Reshaping a minibinder against SdhE

The starting design is a 66-residue helical minibinder that rests mainly its second and third helices against the FAD assembly factor SdhE from Hyphomicrobiales. All structures here are modeled, so every effect on binding is a prediction rather than a measurement.

Target sequence: MTADNAPESPRTVRLKRLKYQSWHRGTKEMDLIFGHFANQEMENLTEEELQQFEALLEVLDTTAYNWICGVEKTPEEFNTPLFKRICSFKQLKGTVLRDDL

Starting binder: SEGERLYRRIERELDLSDPEVREFAERAARMLDAFQRANPGASAEEIEDKGYFLYLLSALVWLEKQ

The binder's second helix lies along the target's Cys69, Gly70 and Val71. Its third helix covers a largely hydrophobic surface, including the target's Leu32, Ile33, Tyr65, Phe89 and Leu92, while its first reaches the target's Lys93 and Leu97. Each mutant carries swaps in the binder and is compared with the parent sequence, the best design so far.

After Ala34Gly/Leu57Ala, how well does this binder bind? Probably less well than before. In the third helix, Leu57 lies against the target's Glu29, Ile33 and Tyr65, which alanine no longer reaches. In the second, Gly34 only grazes the target's Val71. Both swaps remove nonpolar surface, a likely cause of the decline.

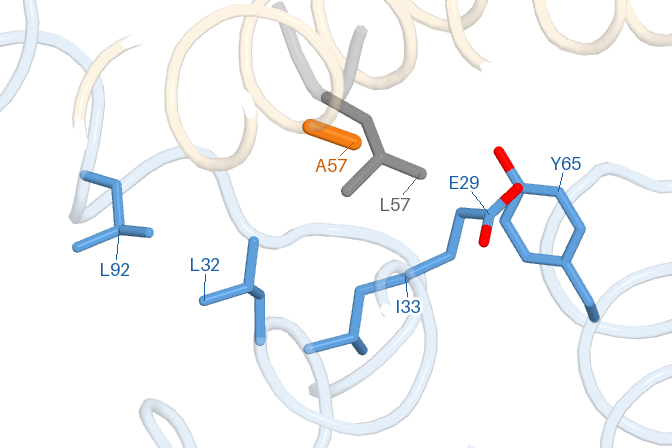
Leu57Ala near the target's Glu29, Ile33 and Tyr65, with the old side chain gray, the new one orange and target residues blue. Dashes in these pictures mark polar contacts in a single prediction; the discussion ignores those that don't recur across predictions.

Would Ala34Ile/Lys50Arg be expected to raise or lower binding? Neither; it would likely stay about the same. Ile34 meets the target's Val71 as alanine does. Arg50, in the third helix, keeps lysine's hydrogen bond to the target's Ile68 backbone and adds one to Cys87, but leaves Cys69. The parent sequence stays.

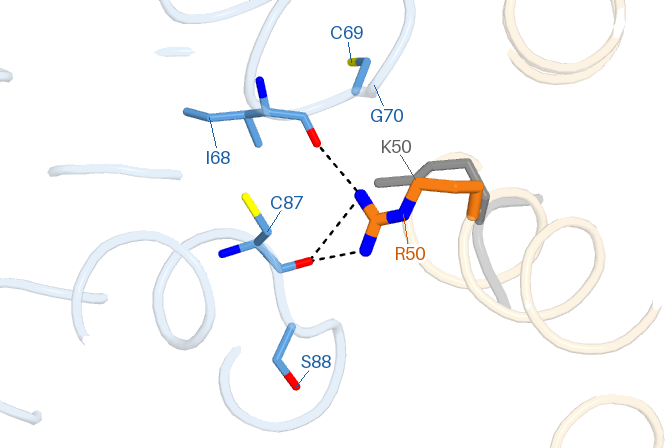
Lys50Arg near the target's Ile68, Cys69 and Cys87.

Does Leu6Gln/Met31Ile/Val61Glu help or harm predicted binding? Neither, really. Gln6, in the first helix, gives up leucine's contacts with the target's Lys93 and Leu97. Ile31, in the second, trades the target's Val71 for Tyr65 while keeping Cys69. Glu61, in the third, still touches the target's Lys28 and Leu32 but brings a like charge near Glu29. Gains and losses may cancel, and the swaps are not kept.

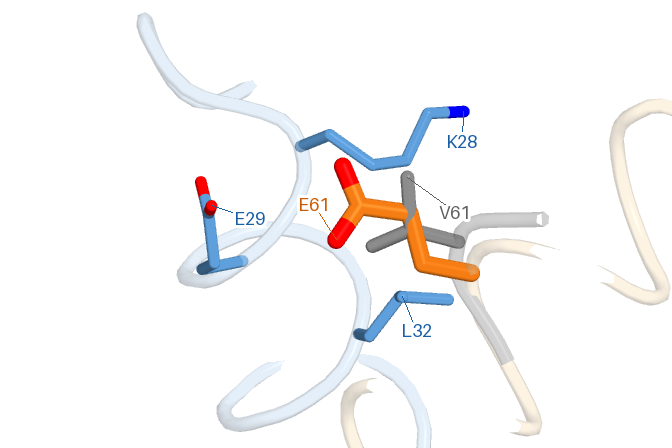
Val61Glu beside the target's Lys28, Glu29 and Leu32.

Does Arg9Gly/Met31Phe/Leu54Arg make the binder less effective in the prediction? Yes, far less. No reliable binding arrangement emerges, so new contacts cannot be read. In the parent sequence, Met31 and Leu54 both touch the target's Cys69, where a rigid ring or a charge may fit poorly. Glycine could also loosen the first helix.

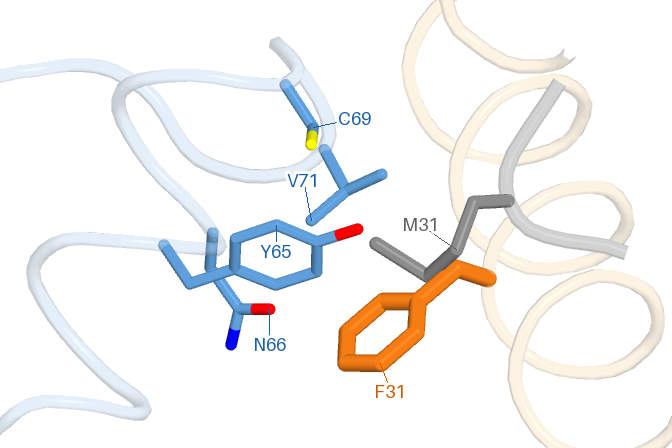
Met31Phe near the target's Tyr65, Cys69 and Val71.

Is modeled binding worse or better with Phe53Leu/Leu57Arg? Much worse, with no trustworthy placement on the target. The parent's Phe53 sits among the target's Ile68, Cys87, Phe89 and Leu92, one helical turn from the binder's Leu57. Burying arginine's charge in this oily region is a plausible problem, though the swaps cannot be separated.

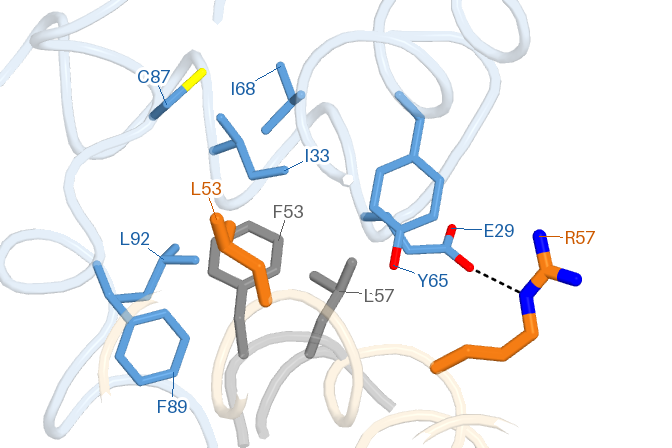
Phe53Leu/Leu57Arg near the target's Ile33, Tyr65, Phe89 and Leu92.

Can Ala28Gln/Met31Ile be regarded as beneficial for engaging the target? Yes, it is predicted to be. In the second helix, Ala28 has no lasting contact, whereas glutamine's longer, polar side chain hydrogen bonds to the target's Glu29 and Tyr65. Ile31 again touches the target's Tyr65 and Cys69, and the binder's Phe24 settles against the target's Lys28 and Glu29. The new hydrogen bonds probably contribute, although neither swap is tested alone. This mutant becomes the parent sequence.

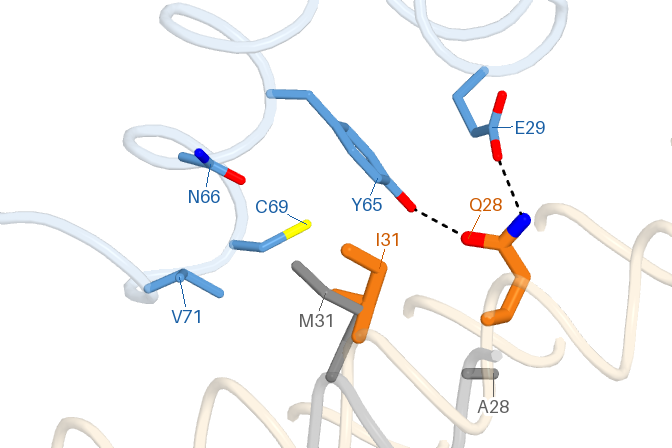
Ala28Gln/Met31Ile near the target's Glu29, Tyr65 and Cys69.

After Gln28Arg/Lys50Gln/Phe53Val, how well does the binder bind? Probably far less well, and its position becomes uncertain. The swaps disturb the binder's Gln28 hydrogen bonds, its Lys50 bonds to the target's backbone, and its Phe53 contacts with the target's hydrophobic surface. Any of these could be responsible.

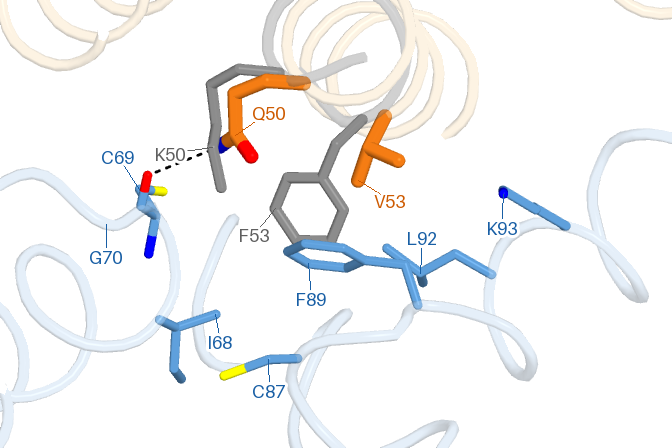
Lys50Gln/Phe53Val near the target's Ile68, Cys69, Phe89 and Leu92.

Would Leu56Phe/Leu60Tyr be expected to raise or lower binding? Lower it sharply, most likely. In the third helix, Phe56 trades the target's Lys93 and Val96 for Phe89. Leu60 nestles among the target's Leu32, Leu92, Thr95 and Val96, but tyrosine keeps only Leu32. The binder's Gln28 also loses its bond to the target's Glu29, suggesting that the bulky rings unseat the interface more widely.

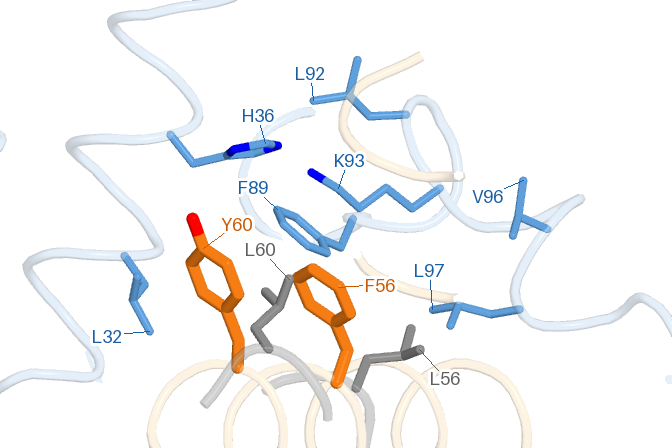
Leu56Phe/Leu60Tyr near the target's Leu32, Phe89, Leu92 and Val96.

Does Tyr52Ala/Phe53Thr/Glu64Ser help or harm? It harms predicted binding badly. All three swaps shorten side chains on the third helix. Ala52 loses the target's Phe89, Thr53 only brushes Phe89 and Leu92, and Ser64 cannot keep glutamate's salt bridge to the target's Lys28. Losing hydrophobic cover and a charge pair together probably explains the drop.

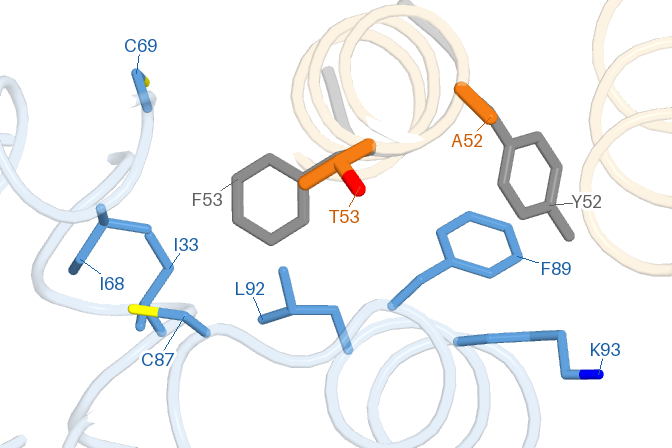
Tyr52Ala/Phe53Thr near the target's Ile68, Phe89 and Leu92.

Is the binder expected to be less effective with Phe24Tyr/Leu60Tyr? Yes, much less. Tyr24 gains a hydrogen bond to the target's Glu29, but the binder's Gln28 loses its own. Tyr60 touches the target's Lys28, Leu32 and Val96 while giving up Leu92 and Thr95. Both mutants with Tyr60 fare poorly, hinting that this spot suits leucine better than a large ring with a polar tip.

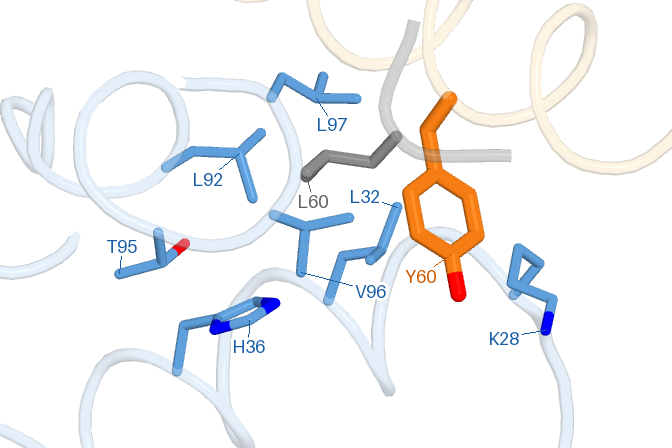
Leu60Tyr near the target's Lys28, Leu32, Leu92 and Val96.

Is predicted binding worse or better with Glu2Arg/Phe24Met? Neither; it is roughly unchanged. Arg2 reaches the target's Asp100, where glutamate has no partner, while Met24 lets go of the target's Lys28 and Glu29. The binder shifts, losing the bonds from its Arg27 and Gln28 to the target's Glu29 but gaining contacts at Phe89 and Lys93. The exchange seems even, and the parent sequence stays.

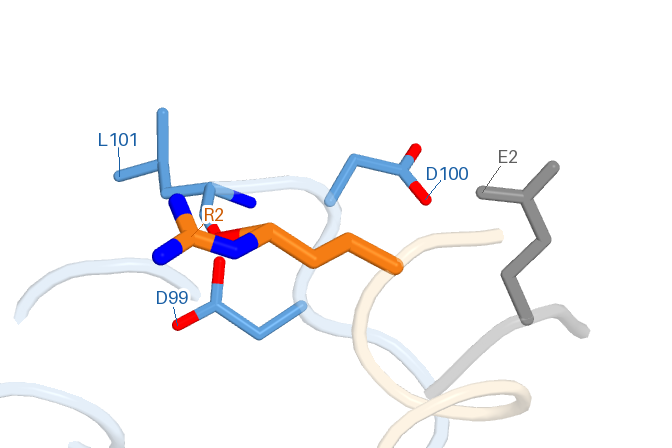
Glu2Arg near the target's Asp99, Asp100 and Leu101, with the old binder laid onto the new pose.

Can Glu2Met/Gly3His/Gln28Lys be regarded as beneficial? No, it is predicted to be strongly detrimental. Met2 finds no partner, and His3 firms up a faint contact with the target's Leu97. Lysine at binder position 28 makes no lasting contact, despite the target's acidic Glu29 nearby, and the binder's Phe24 also disengages. Losing glutamine's hydrogen bonds is the likeliest cause.

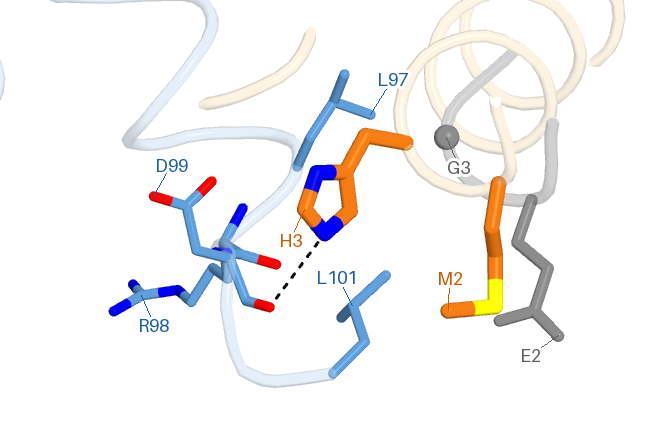
Glu2Met/Gly3His near the target's Leu97, Arg98 and Asp99.

After Phe35His/Glu64Leu, how well does the binder bind? Probably far less well; no dependable complex is modeled. In the second helix, Phe35 covers the target's Gly70, which more polar histidine may do poorly. Leucine, meanwhile, cannot replace Glu64's salt bridge to the target's Lys28.

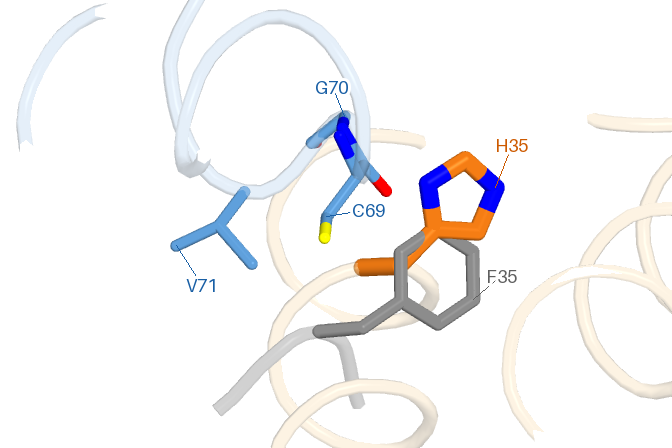
Phe35His near the target's Cys69, Gly70 and Val71.

Would Gly3Ala/Val61Ile be expected to raise or lower binding? Lower it, most likely. Ala3 loses glycine's faint touch on the target's Leu97, while Ile61 keeps the target's Lys28 and adds Leu32. The binder's Leu6 and Leu60 slip from the target's Leu97 and Thr95, respectively. These small changes do not clearly explain the result.

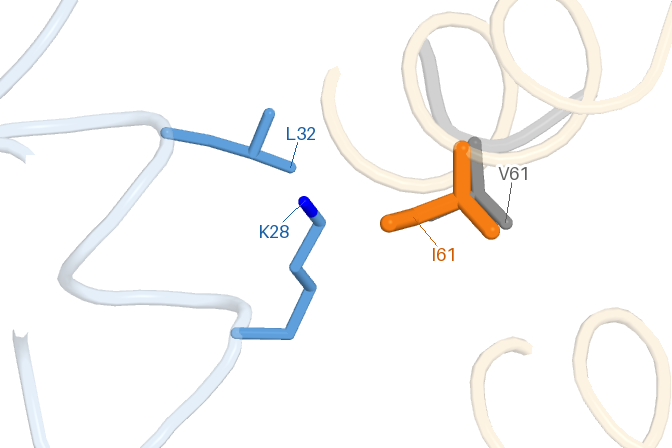
Val61Ile beside the target's Lys28 and Leu32.

Does Glu48Arg/Lys50Leu help or harm? It helps, according to the prediction. Position 48, in the third helix, has no lasting target contact before or after. Leu50 gives up lysine's hydrogen bonds to the backbone of the target's Ile68 and Cys69 but still lies against Cys69. A nonpolar side chain may be cheaper to bury here, though the charge reversal at 48 could also matter. This mutant becomes the parent sequence.

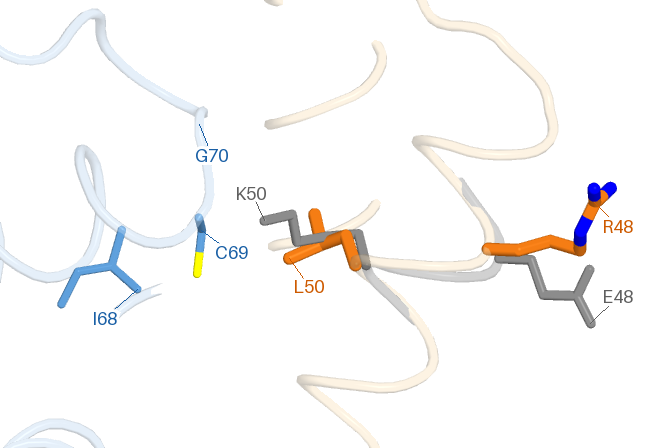
Glu48Arg/Lys50Leu near the target's Ile68, Cys69 and Gly70.

Does Tyr52Val/Phe53Ile/Ala59Tyr make the binder less effective? No, it is expected to be more effective. Val52 loses tyrosine's contact with the target's Lys93. Ile53 keeps the target's Phe89 and picks up Lys93, leaving Ile33 and Leu92. Farther along the third helix, Tyr59 reaches the target's Val96, which alanine does not. That added surface may outweigh the losses, but no swap is isolated. All three are kept.

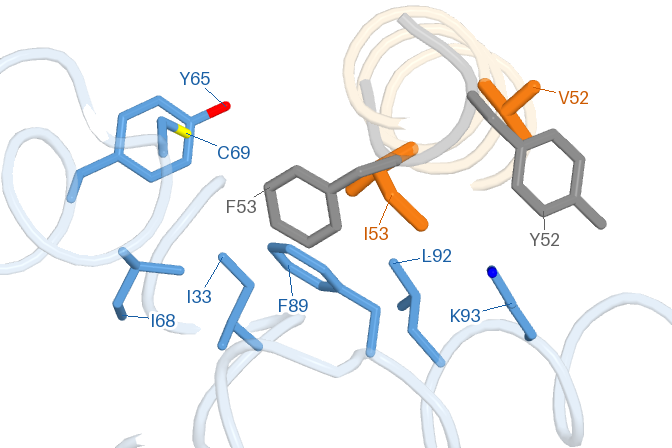
Tyr52Val/Phe53Ile near the target's Phe89, Leu92 and Lys93.

This last mutant is the best overall, with a confidently modeled interface and far better predicted binding than the start. It carries Ala28Gln/Met31Ile/Glu48Arg/Lys50Leu/Tyr52Val/Phe53Ile/Ala59Tyr.

Final binder: SEGERLYRRIERELDLSDPEVREFAERQARILDAFQRANPGASAEEIRDLGVILYLLSYLVWLEKQ

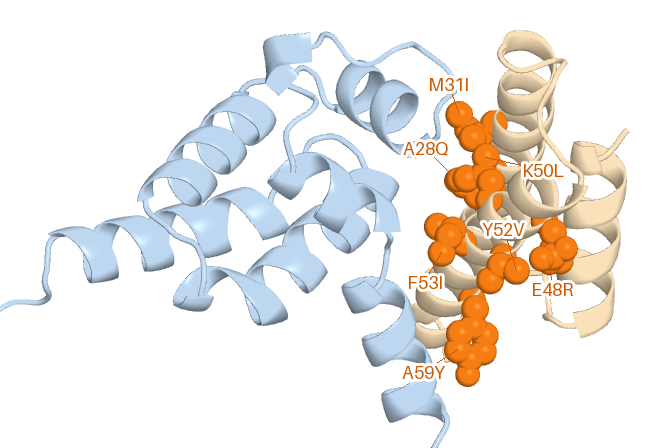
The final complex, with the target pale blue, the binder pale orange and side chains that differ from the start as orange spheres.

The predictions favor a hydrophobic third helix, with leucines at binder positions 56, 57 and 60 covering the target's Leu32, Tyr65, Leu92 and Val96. They also favor Leu50 by the target's Cys69, a substantial nonpolar side chain such as isoleucine at 53 by the target's Phe89, and Tyr59 over the target's Val96. From the second helix, Ile31, Ala34, Phe35 and Ala38 supply nonpolar cover along the target's Cys69 to Val71.

At the polar edge, the favored arrangement has the binder's Gln28 hydrogen bonding to the target's Glu29 and Tyr65, its Arg27 pairing with the target's Glu29, and its Glu64 pairing with the target's Lys28. Because the swaps come in groups, the cautions are tentative: avoid arginine at binder positions 54 and 57, alanine at 57, a small side chain at 53, tyrosine at 60, a positive charge at 28, and loss of the acid at 64.